# Building a Minibinder Against Protoporphyrinogen IX Dehydrogenase

The target is protoporphyrinogen IX dehydrogenase [quinone] from Ferrimonas.

Target sequence: MTQTLIAYSTDKGQTLKICRRIQEILEEKGEQVTLYNIADSKATLPTCDKILIGASIKHGKHSHKVFKFIRQHQQLLETLPSGFFSVSLVGRKPGKDSPDTNPYFQAFLKRIKWVPQFSEVFGGMVDYKRYNFFDKHIIRLIMTITKGPTNADACIEYTDWDKVSRFAVKVSEF

Starting binder, 80 residues: GLYREVLEIFEAIYDGMSDEQVKDFLDFLMRFIDVLLGTQPPESNELMRQMREIYDKYKGKLSPREILRKMIEHLRRELQ

Here is the predicted structure of the unmutated complex.
Amino acid sequence: MTQTLIAYSTDKGQTLKICRRIQEILEEKGEQVTLYNIADSKATLPTCDKILIGASIKHGKHSHKVFKFIRQHQQLLETLPSGFFSVSLVGRKPGKDSPDTNPYFQAFLKRIKWVPQFSEVFGGMVDYKRYNFFDKHIIRLIMTITKGPTNADACIEYTDWDKVSRFAVKVSEF
Amino acid sequence: GLYREVLEIFEAIYDGMSDEQVKDFLDFLMRFIDVLLGTQPPESNELMRQMREIYDKYKGKLSPREILRKMIEHLRRELQ
């Protein structure tokens, strides 16, 4: 039985929601899945045969805790089947919705020494009522520049759930 | 349009945020531009280019709040 660790970094919960769907699919295929919140700063990881890291973009970057986690466990990541997915509003856009074309993912690759064996980019969600004043205006700027919805009542999930399912199947094959 | 919407956002940040938050906003803006410049519609690319130019001109010479004020003044002139 494959033991898969899904380590995640989430801001408003969309990355965790994606992780839970991947977990469901992998468990249906007979894997034992453990979700691990990177923010919990534990010294010891659960035993695993395969590792997936999922991370969201906040304020134009992945959390420093994601980079710290990768550095701390780099030998394990290089030894085991391992992958990464990124969640962002820019990841909703055609032409920026893959690892090869998403600028946040490319910036991430330049900062790490690990080469993921499987990877993906997903769109996140916007829900203006959940943002404080600062984050609301950050999101407004992103949407204005990238020609997305800017109205204050917008609540839109951009995540392509069929793509999430296909990625989970790909992960099961490693 | 684009310039009017961006002006309104910059004014809200300028008027409503602490000096530290304005610094954080400009740090975000520069990262955002670094990642996305050249990949958006022409008007968006030009606006991002203009904001980068203002930031580079005054970084280390003016405070973040003063730099944001320069950007606001530029956008106001463009909308005249």

Everything below, structures and outcomes alike, was computed rather than measured: binding was judged from how a model rated each interface.

## Where helix 2 ends and helix 1 faces the histidine

Round one tested L36Q, near the end of the binder's helix 2. Versus the parent sequence, here the starting design, L36Q was predicted to bind worse. The binder's L36 had packed against V90 and P103 of the target. Q36 gave up both for a hydrogen bond to the target's K96, while T39, in the loop just beyond, lost its own backbone hydrogen bond to that lysine. F28 also lost its contact with the target's G60. One neutral, polar contact probably did not repay the lost greasy packing. The starting design stayed the parent.

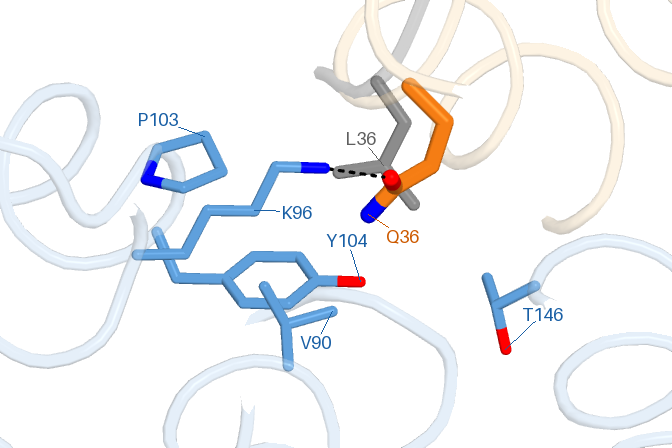
The L36Q mutation, with the old side chain in gray, the new one in orange and the target's V90, K96, P103, Y104 and T146 in blue. Only one of the repeated predictions is pictured each time, with dashes for its possible hydrogen bonds; only those that persist from model to model count as bonds in the text.

Round two combined E8Q/A12E, both on helix 1. The interface with the target after E8Q/A12E was plausibly as stable as before, by prediction, so the parent was kept. Position 8 only grazed the target's R140 with either side chain. A12 had packed on the target's H137; E12 instead formed a hydrogen bond to H137 and a salt bridge with R140. Nearby, I9 let go of H137 and F25 let go of F134, while M17 picked up H137. The new charge pairing may simply have been offset by the lost packing.

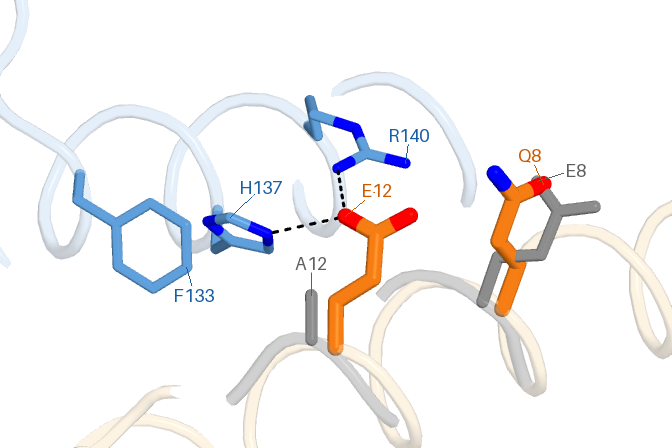
The E8Q/A12E mutations beside the target's F133, H137 and R140.

## The greasy faces of helices 1 and 2

Round three paired F10I on helix 1 with F28W on helix 2. What F10I/F28W did, basically, was reduce predicted binding, and by a large margin. In the parent sequence, F10 packed on the target's L141, and F28 reached H59, G60, I138 and I142. The model could not place the variant reliably, so there were no new contacts to compare. Tryptophan may have been too large for the space F28 filled, but the pair cannot be separated. The parent was unchanged.

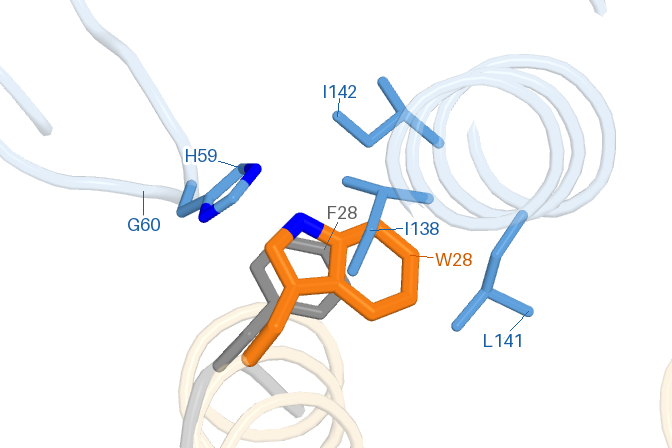
F28W laid onto the earlier design's pose, near the target's H59, G60, I138, L141 and I142.

Round four brought V6W/L29Y, on helices 1 and 2. Entry note: the V6W/L29Y variant of this binder was predicted to bind the target much less tightly than the parent sequence, which was retained. V6 had packed on the target's L141, and L29 had sat at the edge of the same leucine. Again no trustworthy placement emerged. Two bulkier side chains arriving together may have overcrowded the area around L141.

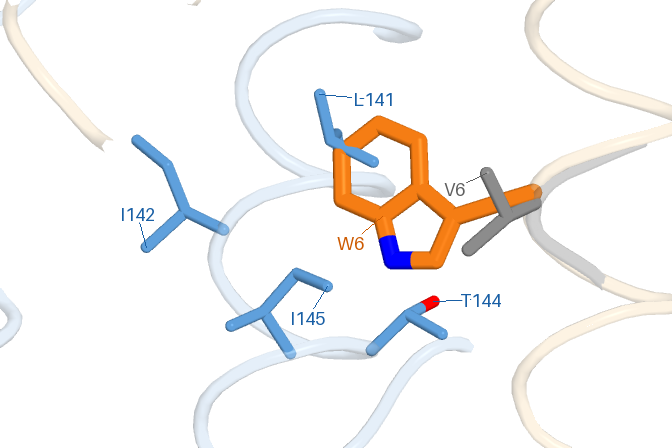
V6W laid onto the earlier design's pose, near the target's L141, I142, T144 and I145.

Round five changed one residue of helix 2, D24V. The D24V variant's predicted binding to the target underperformed the parent sequence by a wide margin, and the mutation was dropped. D24 had made only slight contact with the target's F134, and the variant had no dependable pose. So small a contact does not explain so large a drop. Still, this mutation was made alone, so the predicted loss belongs to it.

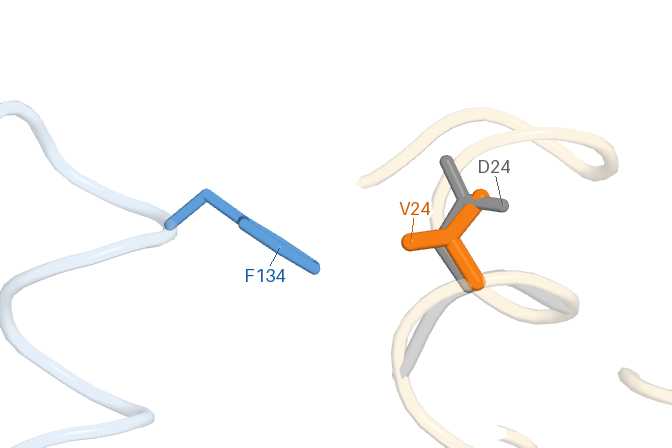
D24V laid onto the earlier design's pose, beside the target's F134.

## From helix 1 across to the loop and helix 3

Round six joined A12H on helix 1 to T39E in the loop after helix 2. Relative to the parent sequence, A12H/T39E made the binder a far poorer predicted binder of the target, and the parent stood. A12 had packed on the target's H137, while T39 had packed on K96 and held it with a backbone hydrogen bond. The model gave no reliable arrangement for the replacements. The contacts leave this result unexplained: an acid near K96 looks reasonable on charge alone, and position 12 had already accepted the larger glutamate.

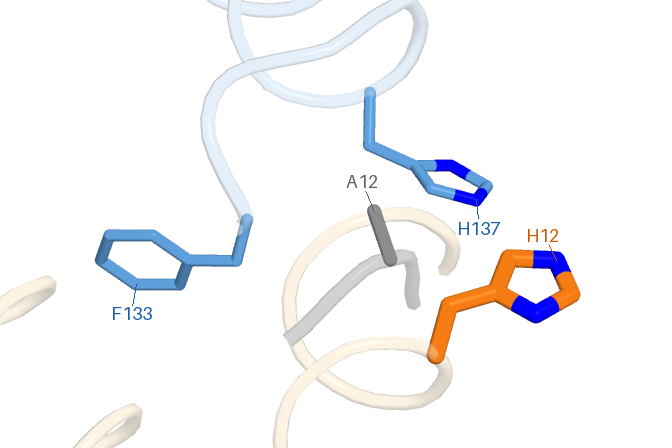
The A12H mutation beside the target's F133 and H137.

Round seven tried F28Y on helix 2 with S44V on helix 3. Versus the parent sequence, F28Y/S44V was predicted to bind worse, and neither mutation was kept. Y28 still packed on the target's H59, G60 and I138 but lost I142. V44 still packed on I145 but lost the hydrogen bond that the serine side chain had made to that residue's backbone. Contacts also disappeared between L2 and T144, Q21 and F134, and L36 and V90. Tyrosine's added polarity may suit the greasy surface near I142 less well, though S44V could share the blame.

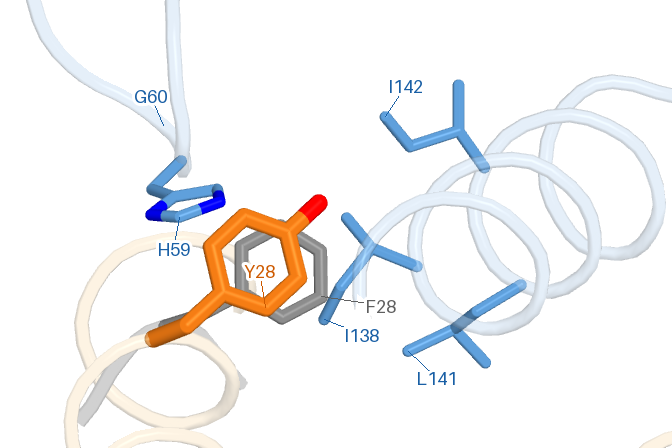
The F28Y mutation near the target's H59, G60, I138, L141 and I142.

## The lysine side of helix 2

Round eight made V35N/L36E, neighbors near the end of helix 2. The interface with the target after V35N/L36E was plausibly more stable in the model's view, and the double mutant became the new parent sequence. N35 packed on the target's P103 and Y104, just as V35 had. E36 gave up V90 and P103, but gained a salt bridge with K96 and both a hydrogen bond and packing with Y104. T39 still bonded to K96, though no longer through its backbone; F32 gained T146, and F28 lost G60. Glutamate's negative charge probably suits the lysine better than the neutral glutamine of round one, although V35N came along too.

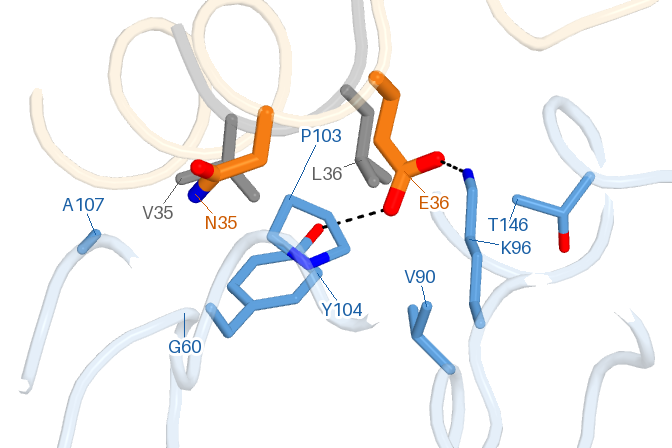
The V35N/L36E mutations among the target's G60, V90, K96, P103, Y104, A107 and T146.

## The 40s loop and helix 3

Round nine tested E8D on helix 1 with Q40Y in the loop. What E8D/Q40Y did, basically, was reduce predicted binding sharply, so the round-eight design remained the parent. The shorter D8 had no lasting contact with the target, where E8 had at least grazed R140. Y40 kept the packing on T146 and added a hydrogen bond to K96, while F32 lost its touch on T146. These modest changes do not account for the size of the drop.

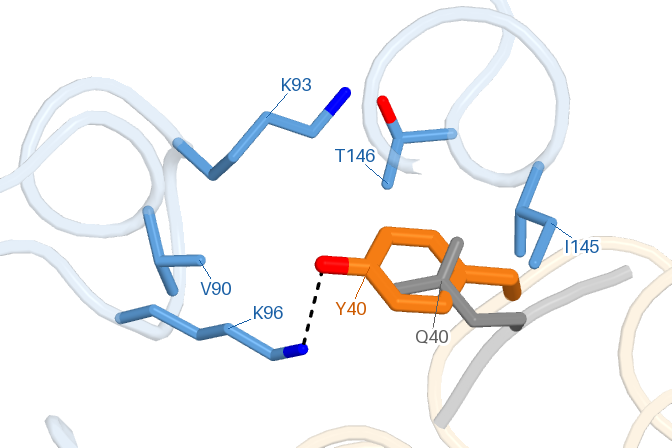
The Q40Y mutation near the target's V90, K93, K96, I145 and T146.

Round ten paired N35A on helix 2 with M48Q on helix 3. Entry note: the N35A/M48Q variant of this binder was predicted to bind the target less tightly than the parent sequence, which carried on unchanged. A35 held the same two target residues as N35, P103 and Y104. M48 had packed on I145, which Q48 only brushed. E36 also lost its packing on Y104, P41 its packing on K147, and S44 its hydrogen bond to the backbone of I145. Polar glutamine is probably a weaker partner for I145 than methionine, but the two mutations were not tested apart.

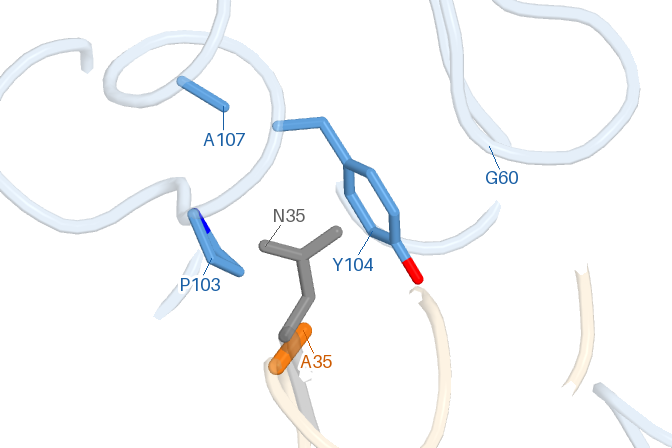
The N35A mutation near the target's G60, P103, Y104 and A107.

## Helix 1 against the target's aromatic patch

Round eleven combined I13Q on helix 1 with Q21V at the start of helix 2. The I13Q/Q21V variant's predicted binding to the target fell far short of the parent sequence, which was kept. I13 had packed on the target's F134 and H137; Q13 held H137 and formed a hydrogen bond to D135, but lost F134. V21 lost F134 as well. The whole binder shifted, costing M17 its grip on F133 and F134 and F25 its contact with F134. E8 gained a salt bridge with R140, and F28 gained Y128 and Y131. The loss of greasy packing around F134 probably outweighed these gains.

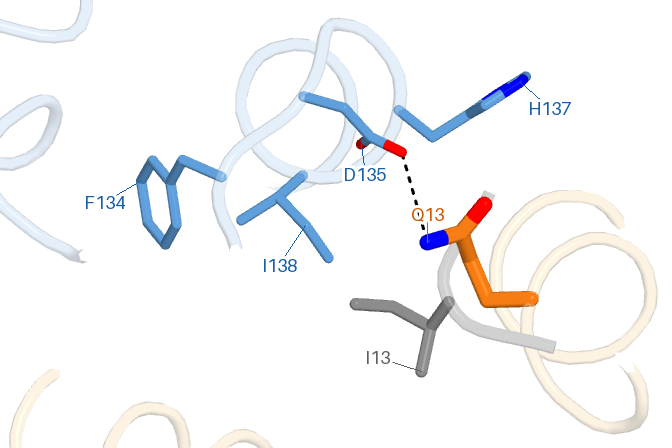
The I13Q mutation beside the target's F134, D135, H137 and I138.

Round twelve tried I9Q on helix 1 with R31Y on helix 2. Relative to the parent sequence, I9Q/R31Y made the binder a much poorer predicted binder of the target, and it was set aside. I9 had packed on H137, R140 and L141. R31 had hydrogen-bonded to the backbone of H59 and packed along K61, despite their like charges. The variant had no firm pose to inspect. Swapping a greasy side chain for a polar one beside L141 may have hurt, but R31Y could have contributed.

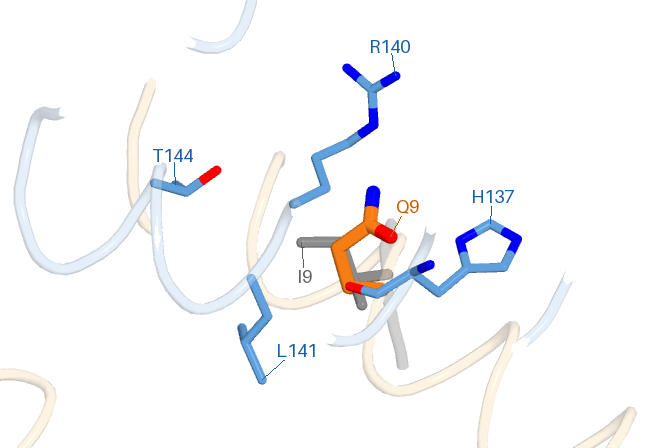
The I9Q mutation near the target's H137, R140, L141 and T144.

Round thirteen made V6Y/F25W, on helices 1 and 2. Versus the parent sequence, V6Y/F25W was predicted to bind worse, so the parent did not change. Y6 reached further than V6, packing on T144 and I145 as well as L141. W25 kept F134 and L141 but lost I138. Elsewhere, L29 gained L141 and F32 gained V90 and Y104, while F10 lost L141, E5 lost T144 and F32 lost T146. With contacts both won and lost, the tally does not explain the result.

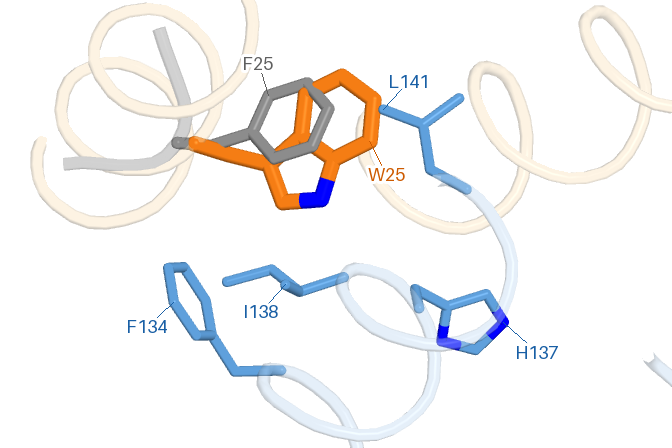
The F25W mutation near the target's F134, H137, I138 and L141.

## Back to the loop and helix 3

Round fourteen brought F32L on helix 2 and Q40E in the loop. The interface with the target after F32L/Q40E was plausibly more stable, according to the model, and both mutations entered the new parent sequence. L32 traded I142, I145 and T146 for L141. E40 kept T146, added packing on I145 and formed salt bridges with K93 and K96. E8 also gained a salt bridge with R140, A12 gained F133 and F28 gained L141, while E5 lost T144 and S44 lost its packing on I145. A negative charge between two lysines is the likeliest help, though F32L was not tested separately.

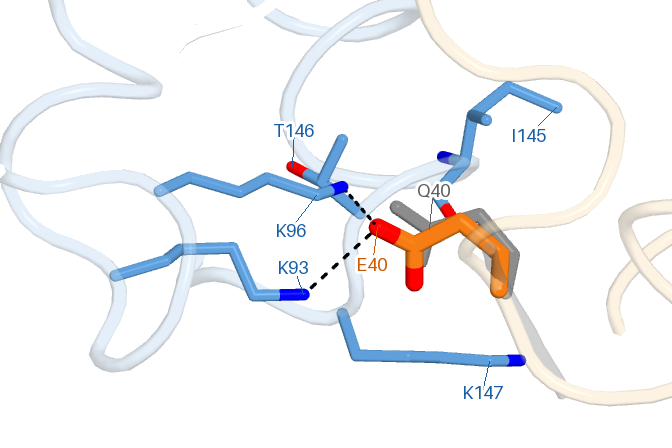
The Q40E mutation among the target's K93, K96, I145, T146 and K147.

Round fifteen changed S44A alone, on helix 3. What S44A did, basically, was boost predicted binding, and it was carried forward into the parent. S44 had used its side chain to hydrogen-bond to the backbone of the target's I145; A44 merely skimmed that residue. The contacts do not explain the gain, since a visible bond was lost.

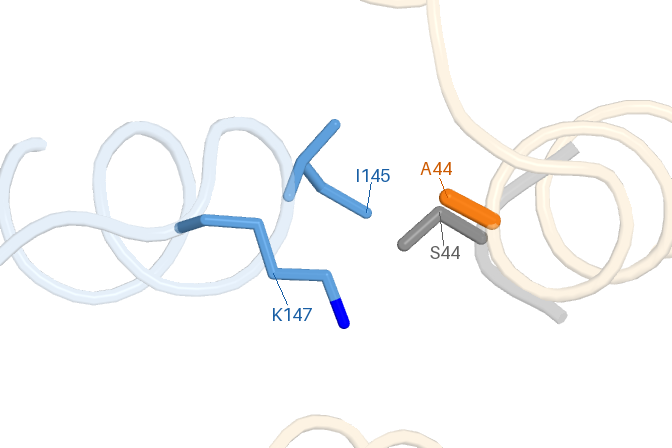
The S44A mutation beside the target's I145 and K147.

Round sixteen tested E40L in the loop with M48L on helix 3. Entry note: the E40L/M48L variant of this binder was predicted to bind the target less tightly than the parent sequence, and was not adopted. L40 kept I145 but lost T146 and both salt bridges, to K93 and K96. L48 touched I145 only lightly, where M48 had packed on it. L32 gained I145, and F28 lost L141. Leucine cannot pair with the lysines as glutamate does, which probably mattered, though M48L may have added to the loss.

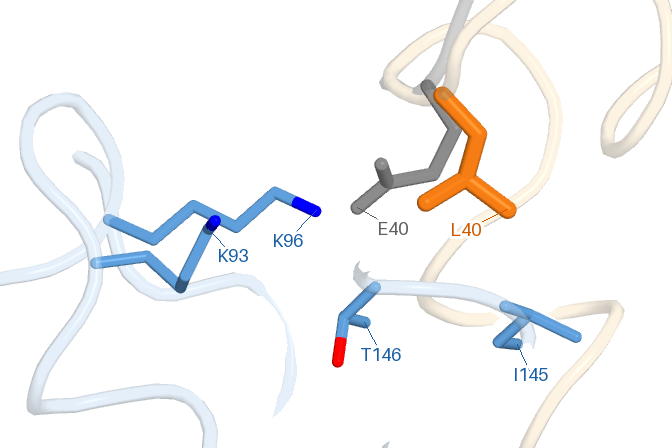
The E40L mutation near the target's K93, K96, I145 and T146.

## What this target wants from a binder

The best design was the one carried out of round fifteen, with V35N, L36E, F32L, Q40E and S44A. It was predicted to bind far better than the starting design.

Final binder: GLYREVLEIFEAIYDGMSDEQVKDFLDFLMRLIDNELGTEPPEANELMRQMREIYDKYKGKLSPREILRKMIEHLRRELQ

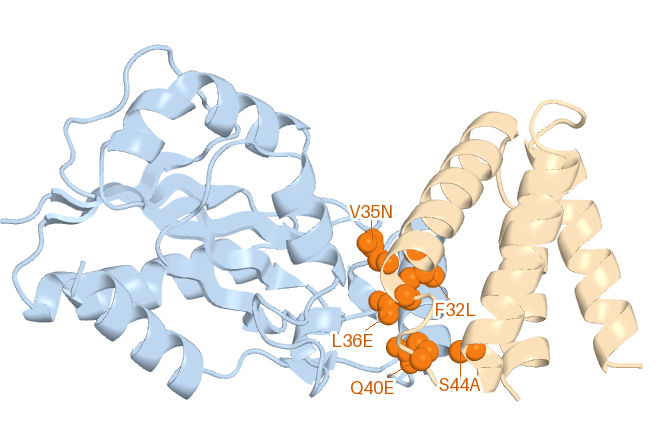
The whole final complex, with the target in pale blue, the binder in pale orange and the side chains that differ from the start shown as orange spheres.

The predictions favor a greasy center and an acidic edge. At the center, V6, I9, F10, F25 and F28 pack around the target's L141, with I13 and M17 extending toward H137, F133 and F134. These positions call for hydrophobic side chains of about their present size. Every replacement tried at V6, I9, F10, I13, F25 and F28 scored worse, though always alongside another mutation.

At the edge, the target's K93 and K96 favor glutamate at positions 36 and 40. Glutamine at 36 was predicted to be worse on its own, and leucine at 40 was worse in company. That does not make every nearby acid welcome: T39E was part of a pair that fared badly.

On helix 3, alanine is favored at 44, while methionine at 48 looks preferable to glutamine or leucine, both tested only in pairs. Position 12 has some freedom, since glutamate there, together with E8Q, was predicted to be neutral. D24 is best left alone, even though its contacts do not show why.